Swapping side chains on a nanobody against RelE

The target is the addiction module toxin RelE: MYEIIISEKLSKKLIKLRKKNILQFNAIFKKAEEIQIDPQRYKNLRYPLNNLKRVHIDSHFVLLYSVDEETKTIILEDFIHHDFAY

The starting binder is a nanobody, numbered sequentially like the target: EVQLVESGGRLVRTGGSLRLSCAASGDTFRIYAVGWFRQAPGKEREVVAEIIPKLGLPWHADFVKGRFTISRDNAKNTVYLQMNSLKPEDTAVYYCAAVTELVYIEDASHWGQGTQVTVSS

The two are predicted to dock like this:
Amino acid sequence: MYEIIISEKLSKKLIKLRKKNILQFNAIFKKAEEIQIDPQRYKNLRYPLNNLKRVHIDSHFVLLYSVDEETKTIILEDFIHHDFAY
Amino acid sequence: EVQLVESGGRLVRTGGSLRLSCAASGDTFRIYAVGWFRQAPGKEREVVAEIIPKLGLPWHADFVKGRFTISRDNAKNTVYLQMNSLKPEDTAVYYCAAVTELVYIEDASHWGQGTQVTVSS
């Protein structure tokens, strides 16, 4: 089973989000569980960001993550508004 | 069922360091969050730190920020509290607690028996 690691940037965002919008936080948690089961489910972004994957959390926000197959690790990189996503 | 066992509490001097462990067993896949609480004699129990082990997402109370660090080892179903720069005010029984629902750690129903930390002058 893949381990999940969170970037420092995302960690700060998630701590604030849990206080401000627990429904959105819980949606991210559930998506992380889904990704842990099937890390390659979502398509990679285009070059030069082709090691990143993008998944919708709700109609306005996306979760960016990458998968390190060598270490069996999922890195949750960022949570951003889809207008600013790649 | 989820069972929690704390360990590592002992007597240390002011300025010293100590690591507490919280080993989980039973239905550990159900654990959403693990927290460390403390209770000094005659005081109310207070939350010290919390982690969401699946995400590795930590939180620390302001009164321990920079001194205490919560961490996890999911392979061992264990959560740690690294305690540095200890003060006499940190003297307390430290409890590990867990929730198995998507709630805040203050609503925990799974508790360990506690481990005593004593910080001498």

All structures and effects on binding described here are computed estimates that have not been tested experimentally.

True or false: would I52->L, in the binder's CDR2 loop, cost it some binding? True, binding is predicted to fall. Leucine lies against the same helical target residues as isoleucine: R18, F25 and F29. Elsewhere, binder E50 gains a salt bridge to target K19, while binder K54 loses target F29 and framework R72 loses its hydrogen bond to the backbone of target I4. The different branching may shift how the binder sits. The starting sequence remains the working design.

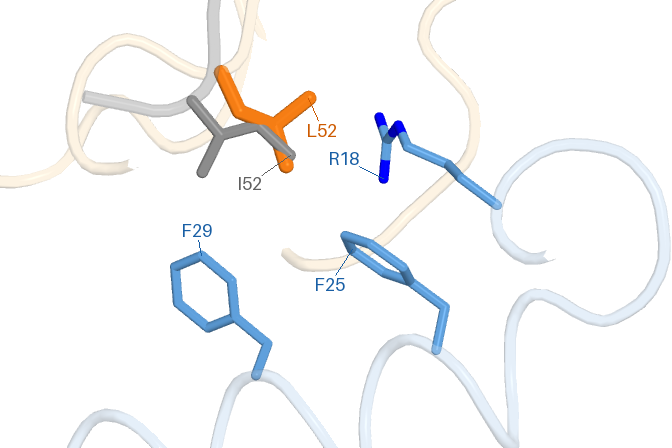
I52->L beside target R18, F25 and F29, with the old side chain in gray, the new one in orange and the target's residues in blue. Here and below, any dashes link polar atoms that lie close in one sampled model; only those that persist from model to model count as bonds in the text.

Should we prioritize P58->A, also in CDR2? There is no particular reason to, as predicted binding is about the same. The proline only grazes target S11 and I15, and alanine still grazes I15, so there seems to be little at stake. Binder K54 picks up a hydrogen bond to target Q36 without a clear benefit, and the swap is not adopted.

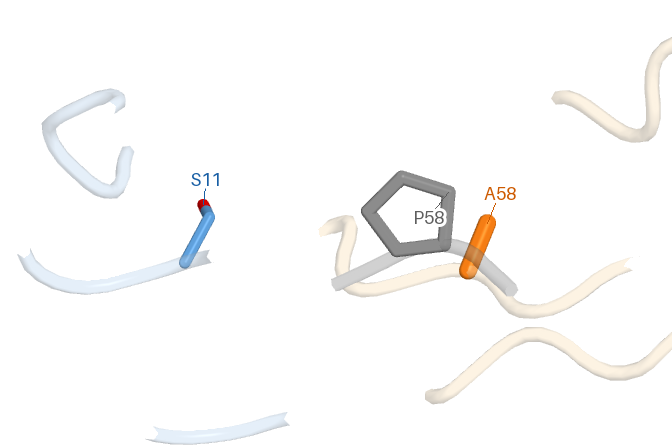
P58->A next to target S11.

How does the CDR2 pair I52->L and L55->I rate? Most likely harmful, according to the prediction. Position 55 keeps target I6 and F29 and adds the strand residue I4, while position 52 keeps F25 and F29 but loses R18. Since I52->L is unfavorable alone, it may explain the decline, leaving the effect of L55->I unclear. Neither is kept.

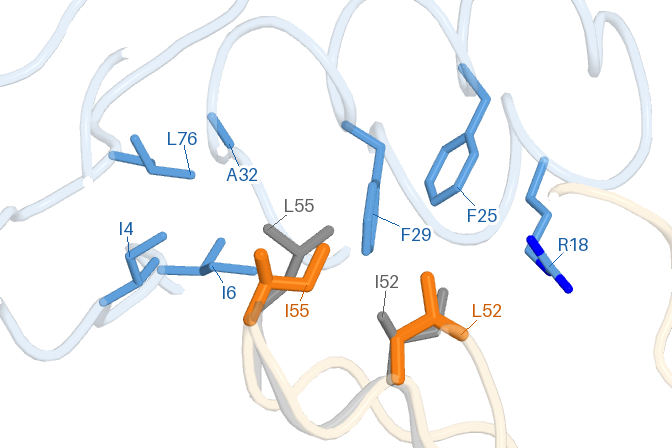
I52->L and L55->I among target residues including I4, I6, R18, F25 and F29.

What would you expect from L57->S in CDR2 together with L102->W in CDR3? Expect much weaker binding. In the working design, L57 nestles among target I6, S11, L14, I15 and F25, and binder L102 rests on target N26 and F29. The mutant cannot be placed reliably on RelE. Serine probably leaves a greasy patch uncovered and tryptophan may crowd the helix, but their effects cannot be separated.

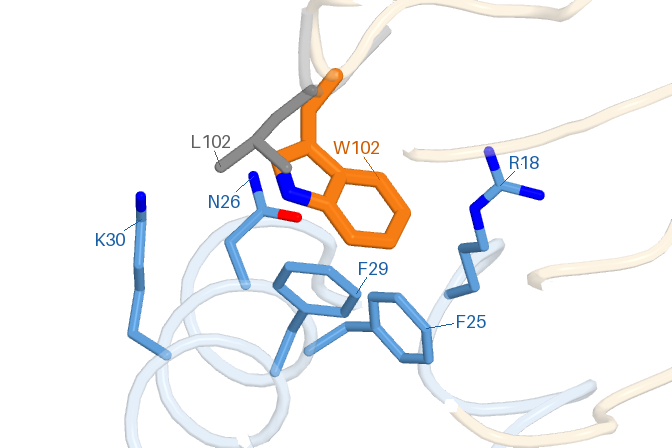
L102->W laid onto the working design's pose, near target F25, N26, F29 and K30.

Does pairing L102->W with its CDR3 neighbor V103->I improve binding? No, predicted binding is far worse, and no dependable complex emerges. Binder V103 hydrogen bonds to target R18 through its backbone, which isoleucine could in principle do too. That makes the bulky tryptophan the likelier problem, although neither swap is tested alone.

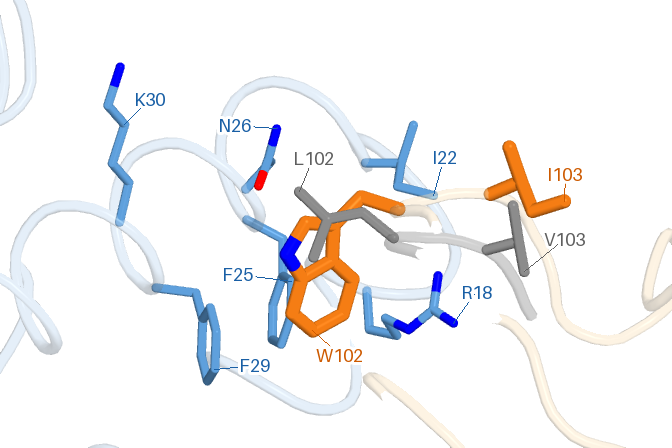
L102->W and V103->I with target R18, I22, F25, N26, F29 and K30.

Does Y32->P in CDR1, combined with L57->S, cost us anything? Yes, a great deal of predicted binding, and the model settles on no clear arrangement. The binder gives up both the tyrosine ring that lies against target F29 and the leucine that bridges the target's strand and helices. Proline could also distort CDR1, so either swap might do the damage.

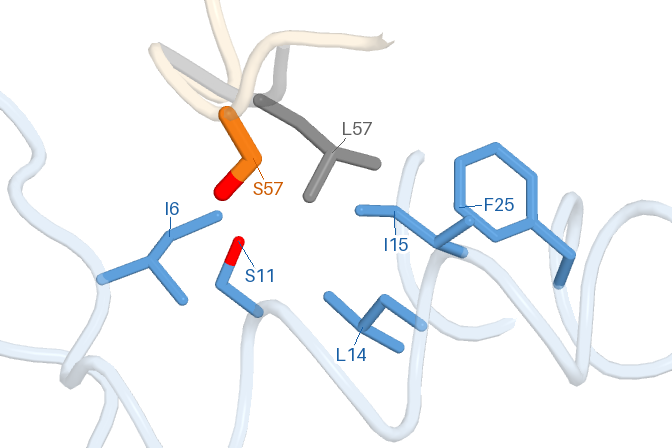
L57->S laid onto the working design's pose, among target I6, S11, L14, I15 and F25.

True or false: would I52->E with L102->S weaken binding? True, and the computed loss is large. Both original side chains cover target F29, with binder I52 also meeting target F25 and R18. Glutamate might seem a partner for that arginine, but it would also bring a charge up against two aromatic rings. Lost hydrophobic packing is a plausible cause, though the mutant's placement is too uncertain to show it.

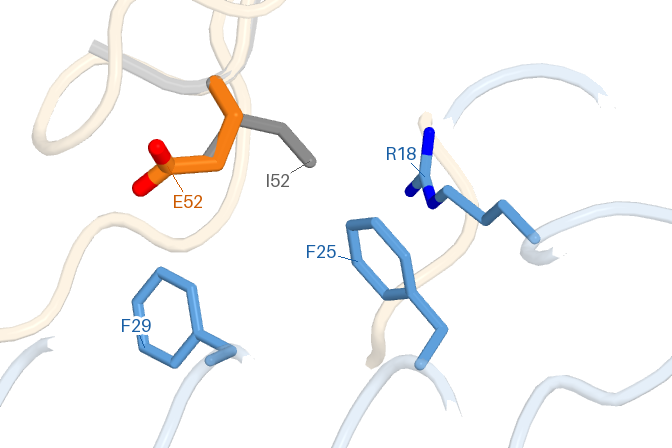
I52->E laid onto the working design's pose, beside target R18, F25 and F29.

Should Y32->K be a priority when choosing binders to make? Yes, predicted binding rises. Lysine lies against target F29 as tyrosine does, and adds a salt bridge to target E33. A hydrocarbon stem with a charged tip seems to suit a spot where a ring adjoins an acid. Meanwhile, binder K54 trades its own bridge to E33 for a hydrogen bond to target Q36, and the backbone of binder L102 bonds to target N26. Y32->K joins the working design.

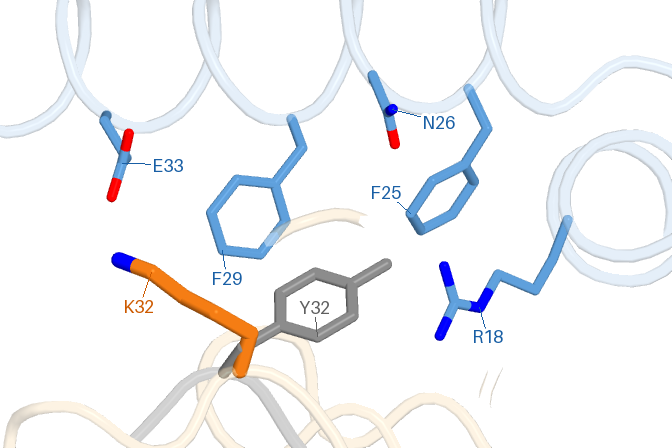
Y32->K with target residues including F29 and E33.

How would you rate K54->L in CDR2 plus V99->L in CDR3? Beneficial, the prediction says. L54 gives up the hydrogen bond to target Q36 but keeps F29 and E33 and adds the nonpolar I4 and A32. Position 99 only brushes target R18 either way, so the contacts point to L54 without isolating it. Among other shifts, binder L102 gains target F25, binder Y104 bonds to the backbone of target K19, and binder L55 leaves F29. Both swaps are carried forward.

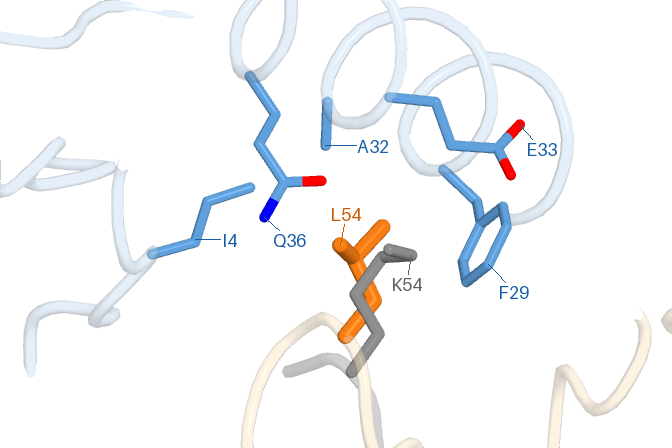
K54->L among target I4, F29, A32, E33 and Q36.

What should we expect from L102->F alone? Expect binding to be much weaker. Leucine fits against target F25, N26 and F29, with a backbone hydrogen bond to N26. Phenylalanine keeps the aromatic neighbors but loses N26, and binder Y104 comes away from target K19. The larger, stiffer ring seems to push CDR3 out of position, so leucine stays.

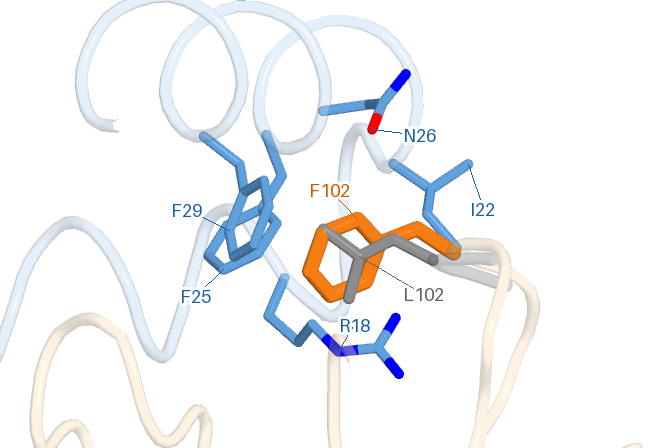
L102->F near target R18, I22, F25, N26 and F29.

Does E50->L, in CDR2, improve binding? No, it makes predicted binding far worse, leaving no trustworthy placement on the target. Binder E50 forms a salt bridge with target R18, and leucine has no charge to offer in its place. Because this swap comes alone, it is good evidence that the glutamate matters, probably as an anchor for that arginine.

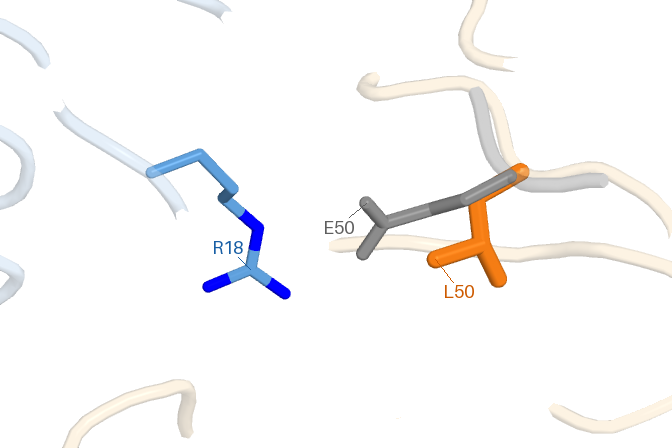
E50->L laid onto the working design's pose, beside target R18.

Do L54->G and the CDR3 swap Y104->K cost us anything? Yes, some modelled binding is lost. Glycine gives up leucine's packing on target I4, F29, A32 and E33, retaining only a faint touch on I4. K104 loses tyrosine's hold on target K19 and merely skims R18 and I22. Binder L55 regains target F29, apparently too little to compensate, and the pair is dropped.

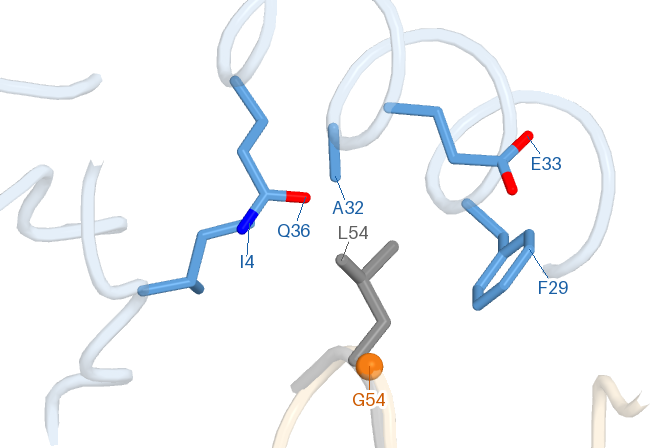
L54->G with target I4, F29, A32, E33 and Q36.

True or false: would L54->W with W59->Q, both in CDR2, sacrifice binding? True, the predicted drop is steep, and the mutant has no reliable bound structure. Tryptophan may be too big for the space L54 fills between the target's strand and helix, while glutamine removes the broad ring that binder W59 lays against target K19. Either could be responsible.

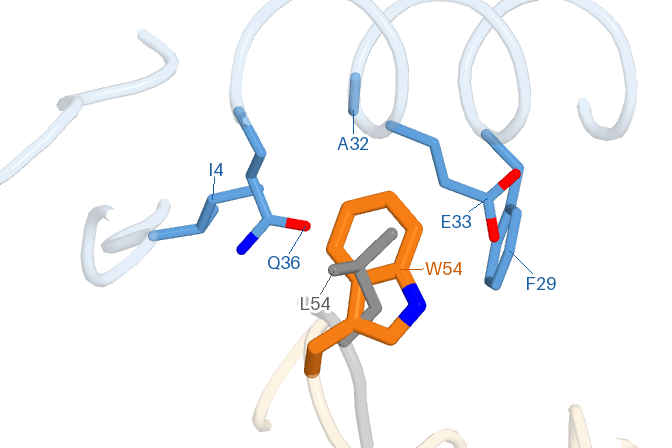
L54->W with target I4, F29, A32, E33 and Q36.

Is L102->S by itself worth prioritizing? No, computed binding falls sharply. Serine makes no lasting contact where leucine meets target F25, N26 and F29, and binder W59 loses target K19 as well. Taken with the phenylalanine mutant, this suggests that position 102 needs both a nonpolar side chain and a particular size and shape.

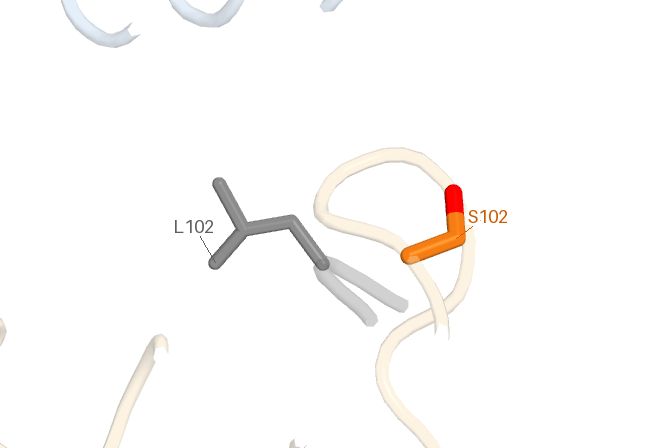
L102->S with the earlier binder laid onto the new pose, and no target residue close enough to draw.

How does P58->A rate when combined with Y104->P? Most likely beneficial, as predicted binding improves. Position 58 still just grazes target I15. P104 loses tyrosine's packing on target K19 and I22 and its bond to the K19 backbone, while binder W59 gains target I15. These contacts do not readily explain the gain. The earlier neutral result for P58->A hints that the new proline helps, perhaps by stiffening CDR3, but it is not tested alone. Both swaps enter the working design.

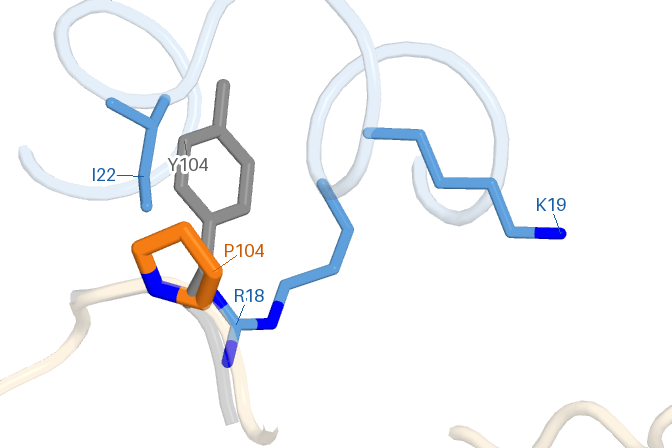
Y104->P near target R18, K19 and I22.

What would you expect from L54->S alongside I105->F in CDR3? Expect weaker binding. Serine hardly reaches target F29 and abandons leucine's contacts with I4, A32 and E33, although binder L55 picks up I4 and F29. Position 105 only brushes target R18 before and after, so the loss at 54 is the likelier cause. The working design is unchanged.

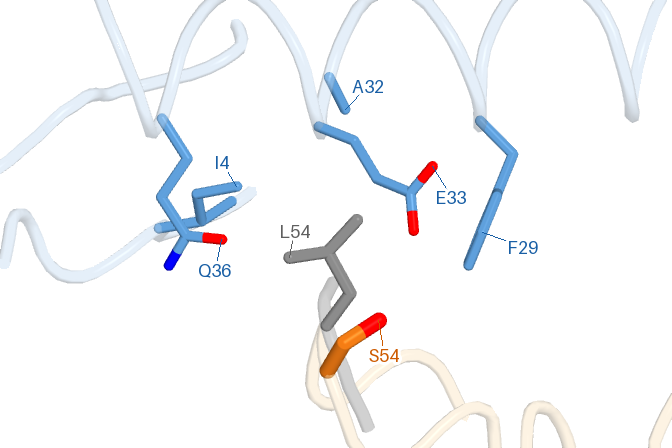
L54->S with target I4, F29, A32, E33 and Q36.

Does L55->W in CDR2 improve binding? No, it is predicted to be far worse. Leucine rests on target I6, whereas tryptophan spreads across I4, I6, L14, F25, F29 and A32. At the same time, binder L54 loses target A32 and E33. The big ring may wedge in at its neighbor's expense, a reminder that touching more of the target need not mean fitting it better.

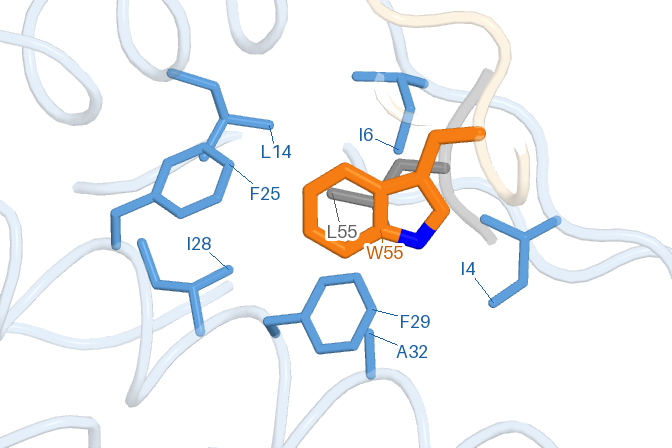
L55->W among target I4, I6, L14, F25, I28, F29 and A32.

The best design overall carries Y32->K, K54->L, P58->A, V99->L and Y104->P. It is predicted to bind far better than the starting nanobody, and its interface is modelled with confidence.

Its sequence is: EVQLVESGGRLVRTGGSLRLSCAASGDTFRIKAVGWFRQAPGKEREVVAEIIPLLGLAWHADFVKGRFTISRDNAKNTVYLQMNSLKPEDTAVYYCAALTELVPIEDASHWGQGTQVTVSS

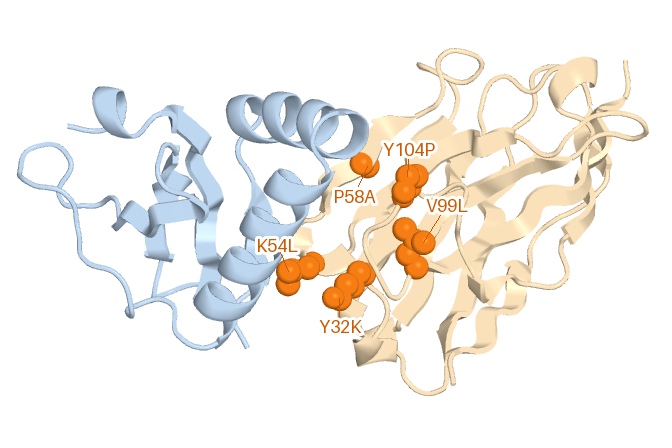
The whole final complex, with the target in pale blue, the binder in pale orange and the side chains that differ from the start as orange spheres.

The predictions favor a binder that covers RelE's hydrophobic face with medium-sized aliphatic side chains. Binder I52 and L102 sit on target F25 and F29, binder L54 spans target I4, F29, A32 and E33, and binder L55 and L57 cover target I6, with L57 extending to L14, I15 and F25. Shape appears to matter closely, since even leucine is a poorer choice than isoleucine at 52.

Around that core, they favor an acid at binder position 50 and a backbone hydrogen bond from V103, both engaging target R18, with binder W59 lying over target I15 and K19. Lysine does better than tyrosine at 32, although in the final model it packs against target F29 without the salt bridge to E33. A58, L99 and P104 make little contact, and their separate contributions are unresolved.

The changes to avoid, on these predictions, are removing the charge at 50, putting small or polar residues into the hydrophobic core, and forcing large rings into it. The case against rings is firmest at 55 and 102, and against serine at 102, where single swaps show it. At 54 and 57, the warnings rest on paired swaps.